# Changing a minibinder against a Citrus protease-family protein

The target was the ubiquitin-like protease family profile domain-containing protein from Citrus.

Target sequence: MIWTMKLYEELKKIGMTMKYKFINPAAVSLSGRANTNKSRIDRTKIIVSQLEGIQSGQLCFMPYNPKFHWVLIVIDMDSNTIYYLDPMRQPMHMDLRLLLNNAMARLNVKESASSNKVKVNWATVKAPRQPGNVECGFYVMSYMQDIIADNSVLKEDFFGKKTYNEEEIDEIRKEWASFVLEKL

Starting binder sequence: NSNSRYTKENLAEIAKILLEALAKDKKRSPEESRLMKSLEKAISRLPDDDSAIDEIADTAEKLKAIAIKSGQHTVLRAARQLLTAIREYRQ

In silico complex, binder last:
């Protein structure tokens, strides 16, 4: 995904690539796959392989597009917490919840031979809410920028920020467009 | 847990992000323009003078407070990022 490439290059400039990991959204999508038990097991294995080697102190970003709108998943392996950020504030899709619960369970077993009791903590973040349904990708971009700038937004509900205004979204559009043009 | 530490070069790059946000701010007050000049001067001293980090931090705190009151989110995000980096640089 090209805008996660943009964020990764920014992290390199500020020396922070060790603090964040990005999951490929295509790896968790049903696109081109039947929704079967085998497909679910295969997607779980792919998620596990991408989460393997997460270092202490790293946050993992997983942008995800269920049913034609973007959401952001942020995984903190240290606290076994999964943060869920939806620009439209809709209920979480159960398939995603099951996939990530299974992936986290497999990772915890691999790292601890003696414990099956670790529970995944899910947290729905009151992140800025979009007023319509066409800006969700830019909202997810803005979420990641704000989290990178200050991780405490995840626990503090973005300090009560209700929305991103049109000027703020236009700035993200310009940043993304400029990055795409540089890569051509 | 041992994370990469910020370098002085990293702090300078992050401070440039704040300068860029200020330069694009159409509602910039005379106080913000003064703080912008102070920040630019302190950044230029940074390779040779570690006390410039204290000036950069003080300036970023003032800019953060202004941005909170004015709702200038791009400035606020850049100021938060810079202050986080300075805290981790200092440990």
């Amino acid at each position: 995904m090209i805008w996660t490439m943009k964020l990764y290059e920014e992290l390199k400039k500020i020396g922070m690539t060790m603090k964040y990991k990005f999951i490929n959204p295509a790896a968790v999508s049903l696109s081109g796959r039947a929704n079967t038990n085998k497909s679910r097991i295969d997607r779980t294995k792919i998620i596990v392989s991408q989460l393997e080697g997460i270092q202490s102190g790293q946050l993992c970003f997983m942008p995800y597009n269920p049913k034609f709108h973007w959401v952001l998943i942020v995984i903190d392996m240290d606290s076994n917490t999964i943060y869920y950020l939806d620009p439209m504030r809709q209920p979480m899709h159960m398939d995603l919840r099951l996939l990530l619960n299974n992936a986290m369970a497999r990772l915890n077993v691999k790292e601890s031979a003696s414990s099956n009791k670790v529970k995944v903590n899910w947290a729905t973040v009151k992140a800025p809410r979009q007023p319509g349904n066409v800006e969700c990708g830019f909202y997810v971009m803005s979420y990641m920028q704000d989290i990178i700038a200050d991780n405490s937004v995840l626990k503090e509900d973005f300090f009560g920020k209700k929305t991103y205004n049109e000027e703020e979204i236009d700035e993200i559009r310009k940043e993304w467009a400029s990055f795409v043009l540089e890569k051509l | 847990n041992s994370n990469s530490r910020y370098t002085k070069e990293n702090l300078a790059e992050i401070a440039k992000i704040l300068l860029e946000a200020l330069a694009k701010d159409k509602k910039r007050s005379p106080e913000e323009s003064r703080l912008m000049k102070s920040l630019e001067k302190a950044i230029s001293r940074l390779p040779d003078d570690d006390s410039a980090i204290d000036e950069i931090a003080d300036t970023a705190e003032k800019l953060k407070a202004i941005a909170i009151k004015s709702g200038q989110h791009t400035v606020l995000r850049a100021a938060r990022q810079l202050l986080t980096a300075i805290r981790e640089y200092r440990q």

All structures here were predicted, and every verdict on binding was computed from them rather than measured.

## Step 1: T74L

With T74L, the design was expected to be a stronger binder than the start. Thr74, on the binder's fourth helix, had made no consistent contact, whereas leucine lay against the target's Glu168 and Glu171. Glutamate has a hydrocarbon stem beneath its charge, which probably suited the longer, nonpolar side chain. Elsewhere, binder Arg77 gained a hydrogen bond to target Ser142, while binder Thr84 lost one to the backbone of target Ala149. This design became the parent, the one to beat.

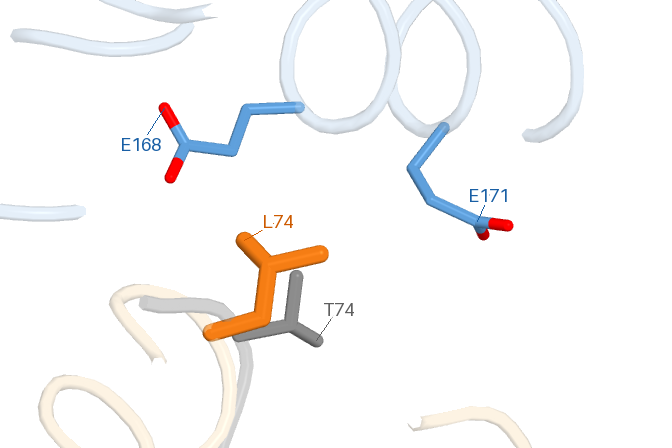
T74L, with the old side chain in gray, the new one in orange, and target Glu168 and Glu171 in blue. The close-ups each come from a single predicted structure, whose polar contacts are dashed; the description keeps to bonds found in a majority of the models.

## Step 2: N10Q

N10Q left predicted binding about where it was. Asparagine and glutamine, on the binder's first helix, both rested against target Ile14, so the longer amide found no new partner. Binder Thr84 recovered its hydrogen bond, without evident benefit, and the parent stayed.

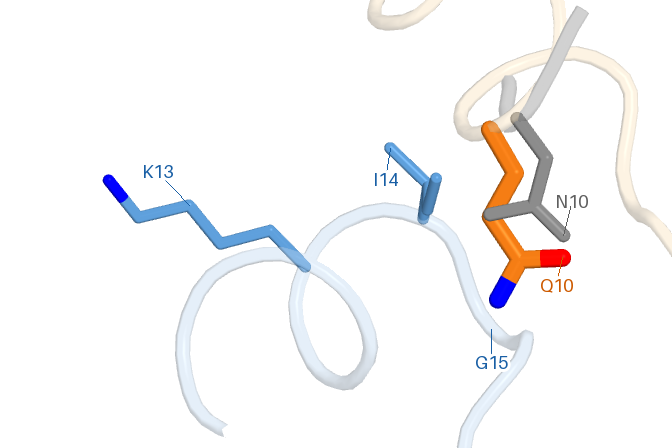
N10Q beside target Lys13, Ile14 and Gly15.

## Step 3: N10G/I14L/R77K

A far weaker binder was expected from N10G/I14L/R77K. In the parent, binder Asn10 and Ile14 both met the target's own Ile14. Binder Arg77, on the fourth helix, hydrogen-bonded to target Ser142 and Gln145 and formed a salt bridge with Asp146. The variant could not be placed reliably on the target. Lysine keeps the charge but lacks arginine's broad hydrogen-bonding head, a plausible cause, although the other two changes may have contributed.

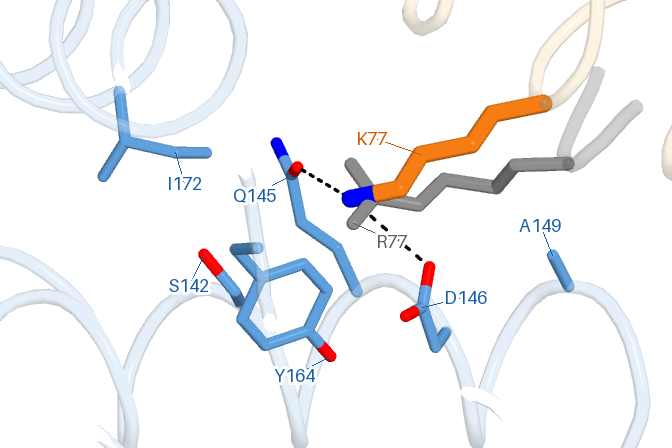
R77K among target residues including Ser142, Gln145 and Asp146.

## Step 4: H73E

H73E was also expected to give a much weaker binder. His73, on the binder's fourth helix, had hydrogen-bonded to target Asp146 and nestled against Lys161, Tyr164 and Glu168. With glutamate, no trustworthy arrangement emerged. Removing the ring and bringing a negative charge near two acidic target residues probably made a poor match.

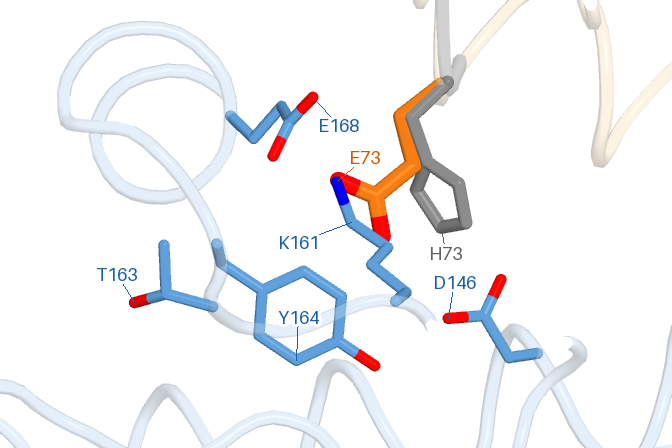
H73E laid onto the parent's pose, near target Asp146, Lys161, Tyr164 and Glu168.

## Step 5: L74V

The L74V design was expected to be a weaker binder than the parent. Valine failed to hold leucine's contacts with target Glu168 and Glu171. Binder Arg77 also lost its bond to target Ser142, and binder Arg80 its salt bridge to target Asp150. Valine is nonpolar but shaped like the original threonine, which suggested that this position needed reach.

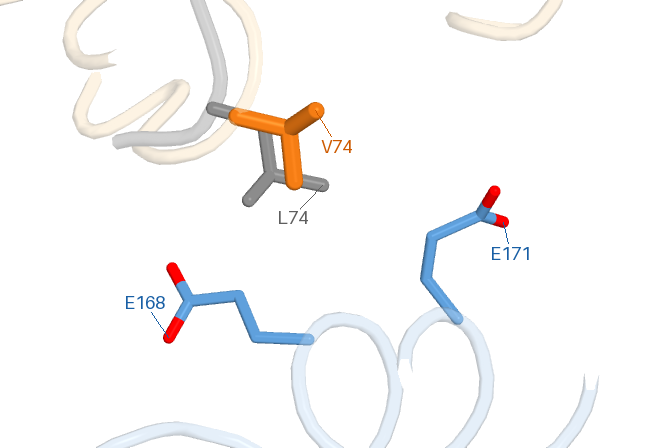
L74V next to target Glu168 and Glu171.

## Step 6: R5V/K26N/R80M

Together, R5V/K26N/R80M made a binder expected to be neither stronger nor weaker. In the binder's loops, Val5 picked up target Gly15, while Asn26 gave up lysine's salt bridge to target Glu167. On the fourth helix, Met80 lost arginine's charge pairing with target Asp150, but still lay against it and Phe159 and added Ala149 and Val153.

Other contacts moved too: binder Lys64 now paired with target Asp150, for example, while binder Lys24 lost its salt bridge to target Glu171. Gains and losses may have cancelled, and the parent was retained.

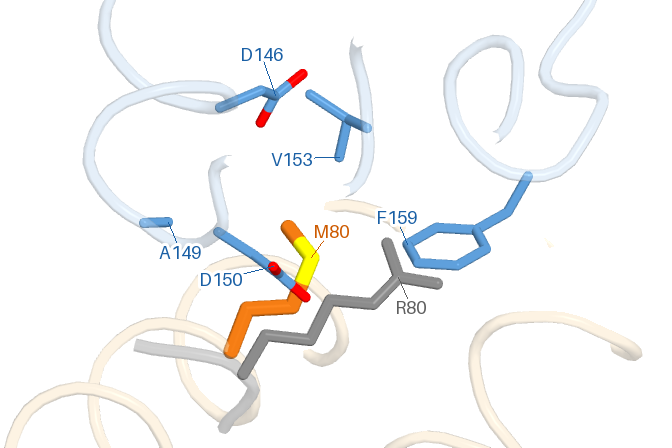
R80M with target residues including Ala149, Asp150, Val153 and Phe159.

## Step 7: R77Q

R77Q alone was enough to make the expected binder far weaker. The parent's arginine had engaged target Ser142, Gln145 and Asp146, but the variant's position on the target was uncertain. Glutamine can hydrogen-bond, yet it is shorter and neutral, so the missing reach or salt bridge probably mattered.

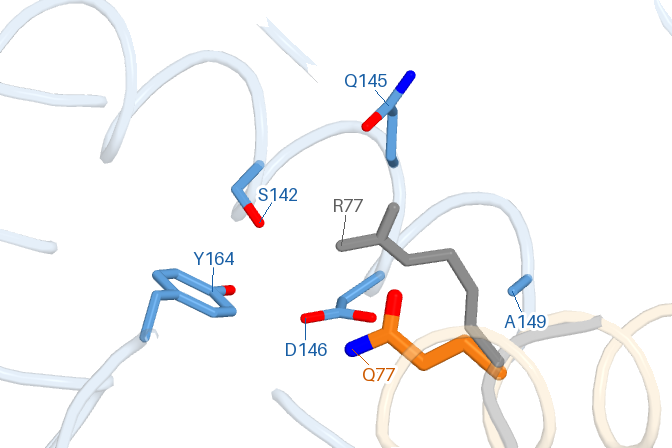
R77Q overlaid on the parent's pose, near target Ser142, Gln145 and Asp146.

## Step 8: R5S/Y6F/D25N

R5S/Y6F/D25N was expected to yield a stronger binder. All three changes sat in binder loops. Phe6 kept tyrosine's contact with target Met16 and added Lys19. Ser5 grazed target Gly15 and Met18, where arginine had held no lasting contact, and position 25 had no regular partner before or after. A less polar ring may have suited the methionine and the lysine's stem, but no change was tested alone. All three passed into the new parent.

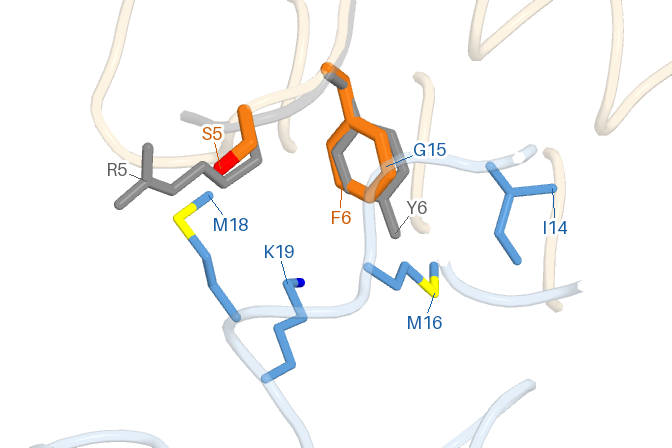
Y6F and R5S beside target residues including Gly15, Met16, Met18 and Lys19.

## Step 9: R77M

With R77M, the expectation was a much weaker binder. No dependable complex was predicted. Methionine is long and flexible, but it cannot reproduce arginine's bonds to target Ser142, Gln145 and Asp146, so length by itself appeared insufficient.

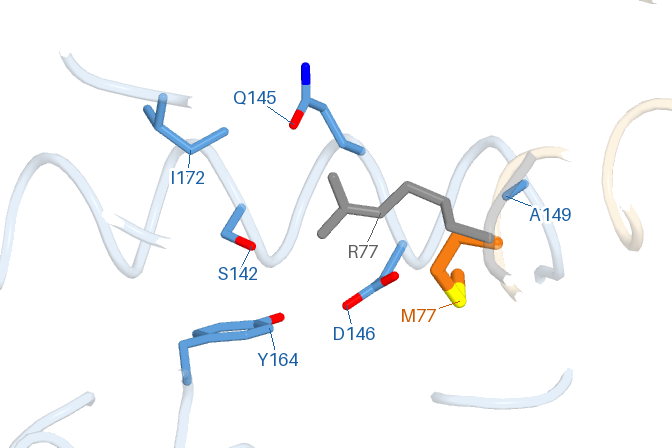
R77M superimposed on the parent's pose, facing target Ser142, Gln145 and Asp146.

## Step 10: I14Y/H73Y/R77N

The combination I14Y/H73Y/R77N was expected to be a far weaker binder. It altered the binder's contact with target Ile14 and replaced both residues that bonded to target Asp146. The resulting model was too uncertain to show new contacts. Given the earlier steps, losing binder Arg77 could have been enough, which left the effect of either tyrosine unknown.

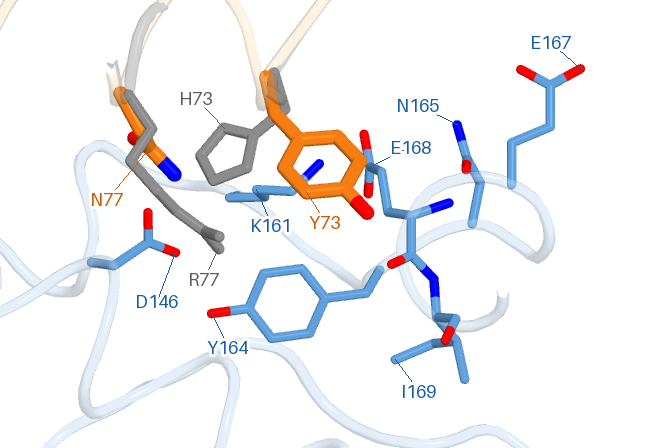
H73Y and R77N laid onto the parent's pose, near target Asp146, Lys161, Tyr164 and Glu168.

## Step 11: F6A

F6A gave a binder of roughly unchanged expected strength. Phe6 had leaned on target Met16 and Lys19, whereas alanine only brushed Lys13, Ile14 and Gly15. The binder shifted, bringing its Asn10 and Ile14 against target Lys13, with which its Glu13 formed a salt bridge. Those contacts may have compensated for the missing ring. The parent kept Phe6.

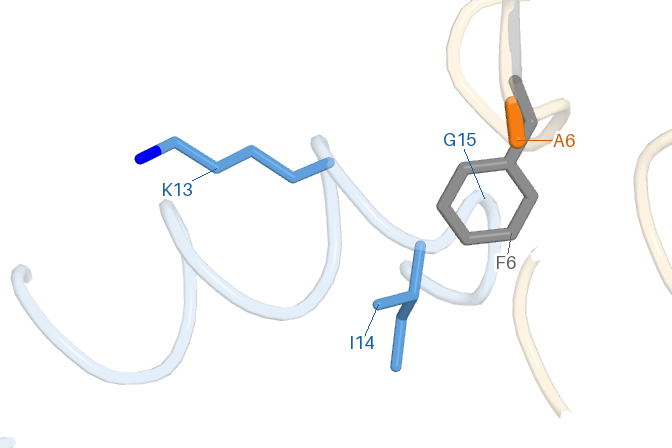
F6A, with the parent laid onto the new pose, beside target Lys13, Ile14 and Gly15.

## Step 12: K24R

Neither a stronger nor a weaker binder was expected from K24R. On the binder's first helix, arginine preserved the salt bridge to target Glu171, though not lysine's close packing against it. Either positive side chain seemed to serve, and Lys24 stayed.

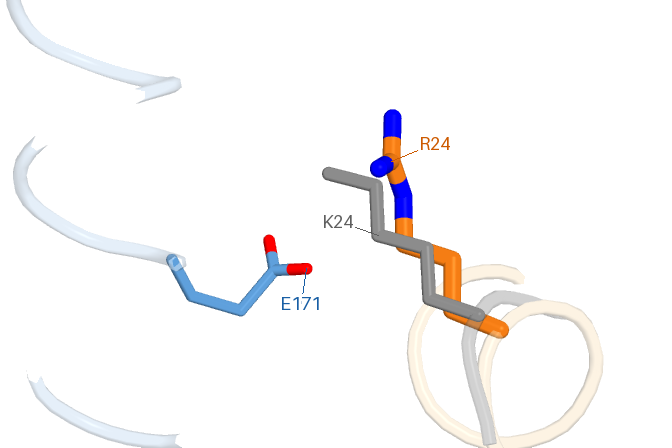
K24R opposite target Glu171.

## Step 13: Q81L

Q81L was expected to make a stronger binder. Gln81, on the binder's fourth helix, had touched only target Ala149, while leucine also reached Ile14, Met16 and Ile148. These form a nonpolar patch, which probably favored a hydrocarbon over an amide. Binder Arg80 gained contact with target Ala149, and binder Arg77 lost its bond to target Ser142, suggesting that bond was dispensable. This design became the parent.

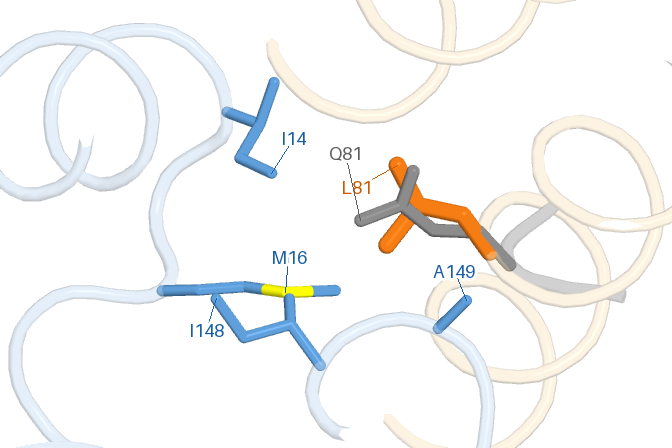
Q81L among target Ile14, Met16, Ile148 and Ala149.

## Step 14: R77L

After R77L, a far weaker binder was expected. Arg77 had still bonded to target Gln145 and Asp146, and without it the prediction found no convincing placement. Leucine had helped at binder positions 74 and 81, but here it presumably left polar target groups without their partner.

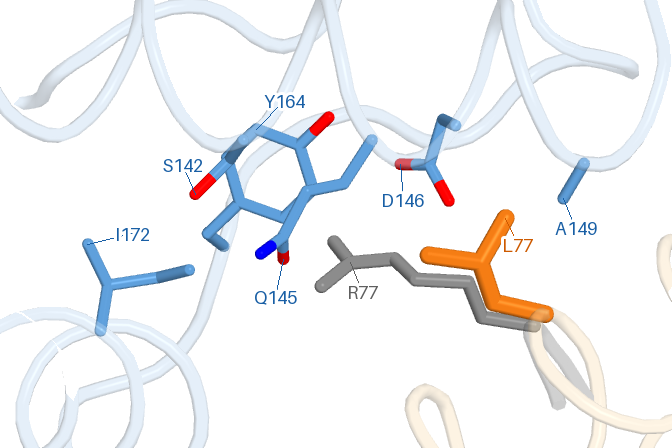
R77L overlaid on the parent's pose, near target Ser142, Gln145 and Asp146.

## Step 15: N10Q/A60G/R80Y

N10Q/A60G/R80Y was expected to produce a much weaker binder. In the parent, Asn10 met target Ile14, Ala60 on the third helix had no stable target contact, and Arg80 lay against target Ala149, Asp150 and Phe159. The variant's placement was unreliable, so contacts could not explain the result. N10Q and the loss of Arg80 had each been tolerated in earlier designs. Tyrosine's rigid bulk or glycine's tendency to loosen helices were therefore likelier causes, but neither was isolated.

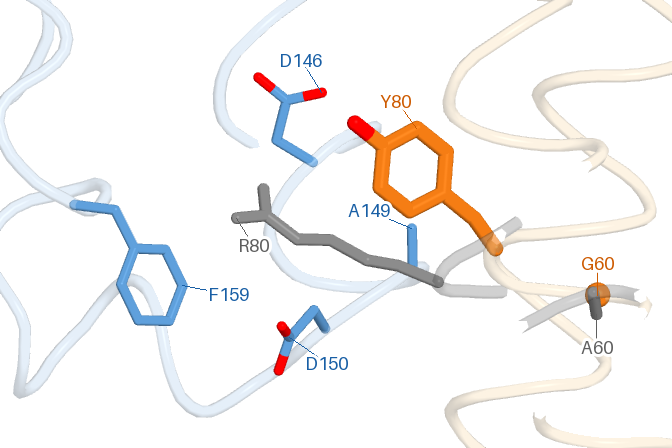
R80Y and A60G, with target Asp146, Ala149, Asp150 and Phe159.

## R5S/Y6F/D25N/T74L/Q81L together

The best design came from step 13 and carried the changes of steps 1, 8 and 13. It was expected to be a far stronger binder than the start, and its interface was predicted with confidence.

Final binder sequence: NSNSSFTKENLAEIAKILLEALAKNKKRSPEESRLMKSLEKAISRLPDDDSAIDEIADTAEKLKAIAIKSGQHLVLRAARLLLTAIREYRQ

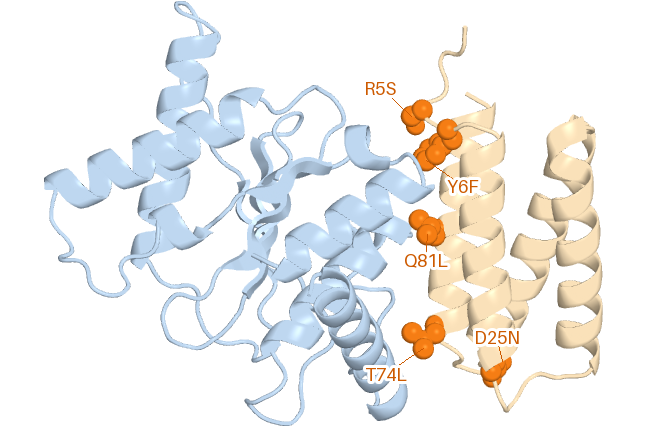
The final complex, with the target in pale blue, the binder in pale orange, and side chains that differ from the start as orange spheres.

So what did this target want? The predictions favored an interface carried by the binder's fourth helix, with His73 and Arg77 forming a polar center on target Asp146. On either side they favored nonpolar side chains with enough reach: Leu74 against target Glu168 and Glu171, and Leu81 on the target's patch of Ile14, Met16, Ile148 and Ala149.

The binder's edges were more forgiving. Position 24 took either lysine or arginine, position 10 either amide, and position 6 could lose its ring with a shift in pose. Position 80 accepted methionine alongside other changes.

The predictions argued against glutamate at binder position 73, a short side chain at 74 and, less certainly, tyrosine at 80 or glycine at 60. Above all, they favored keeping Arg77, since every design that replaced it was expected to be a far weaker binder.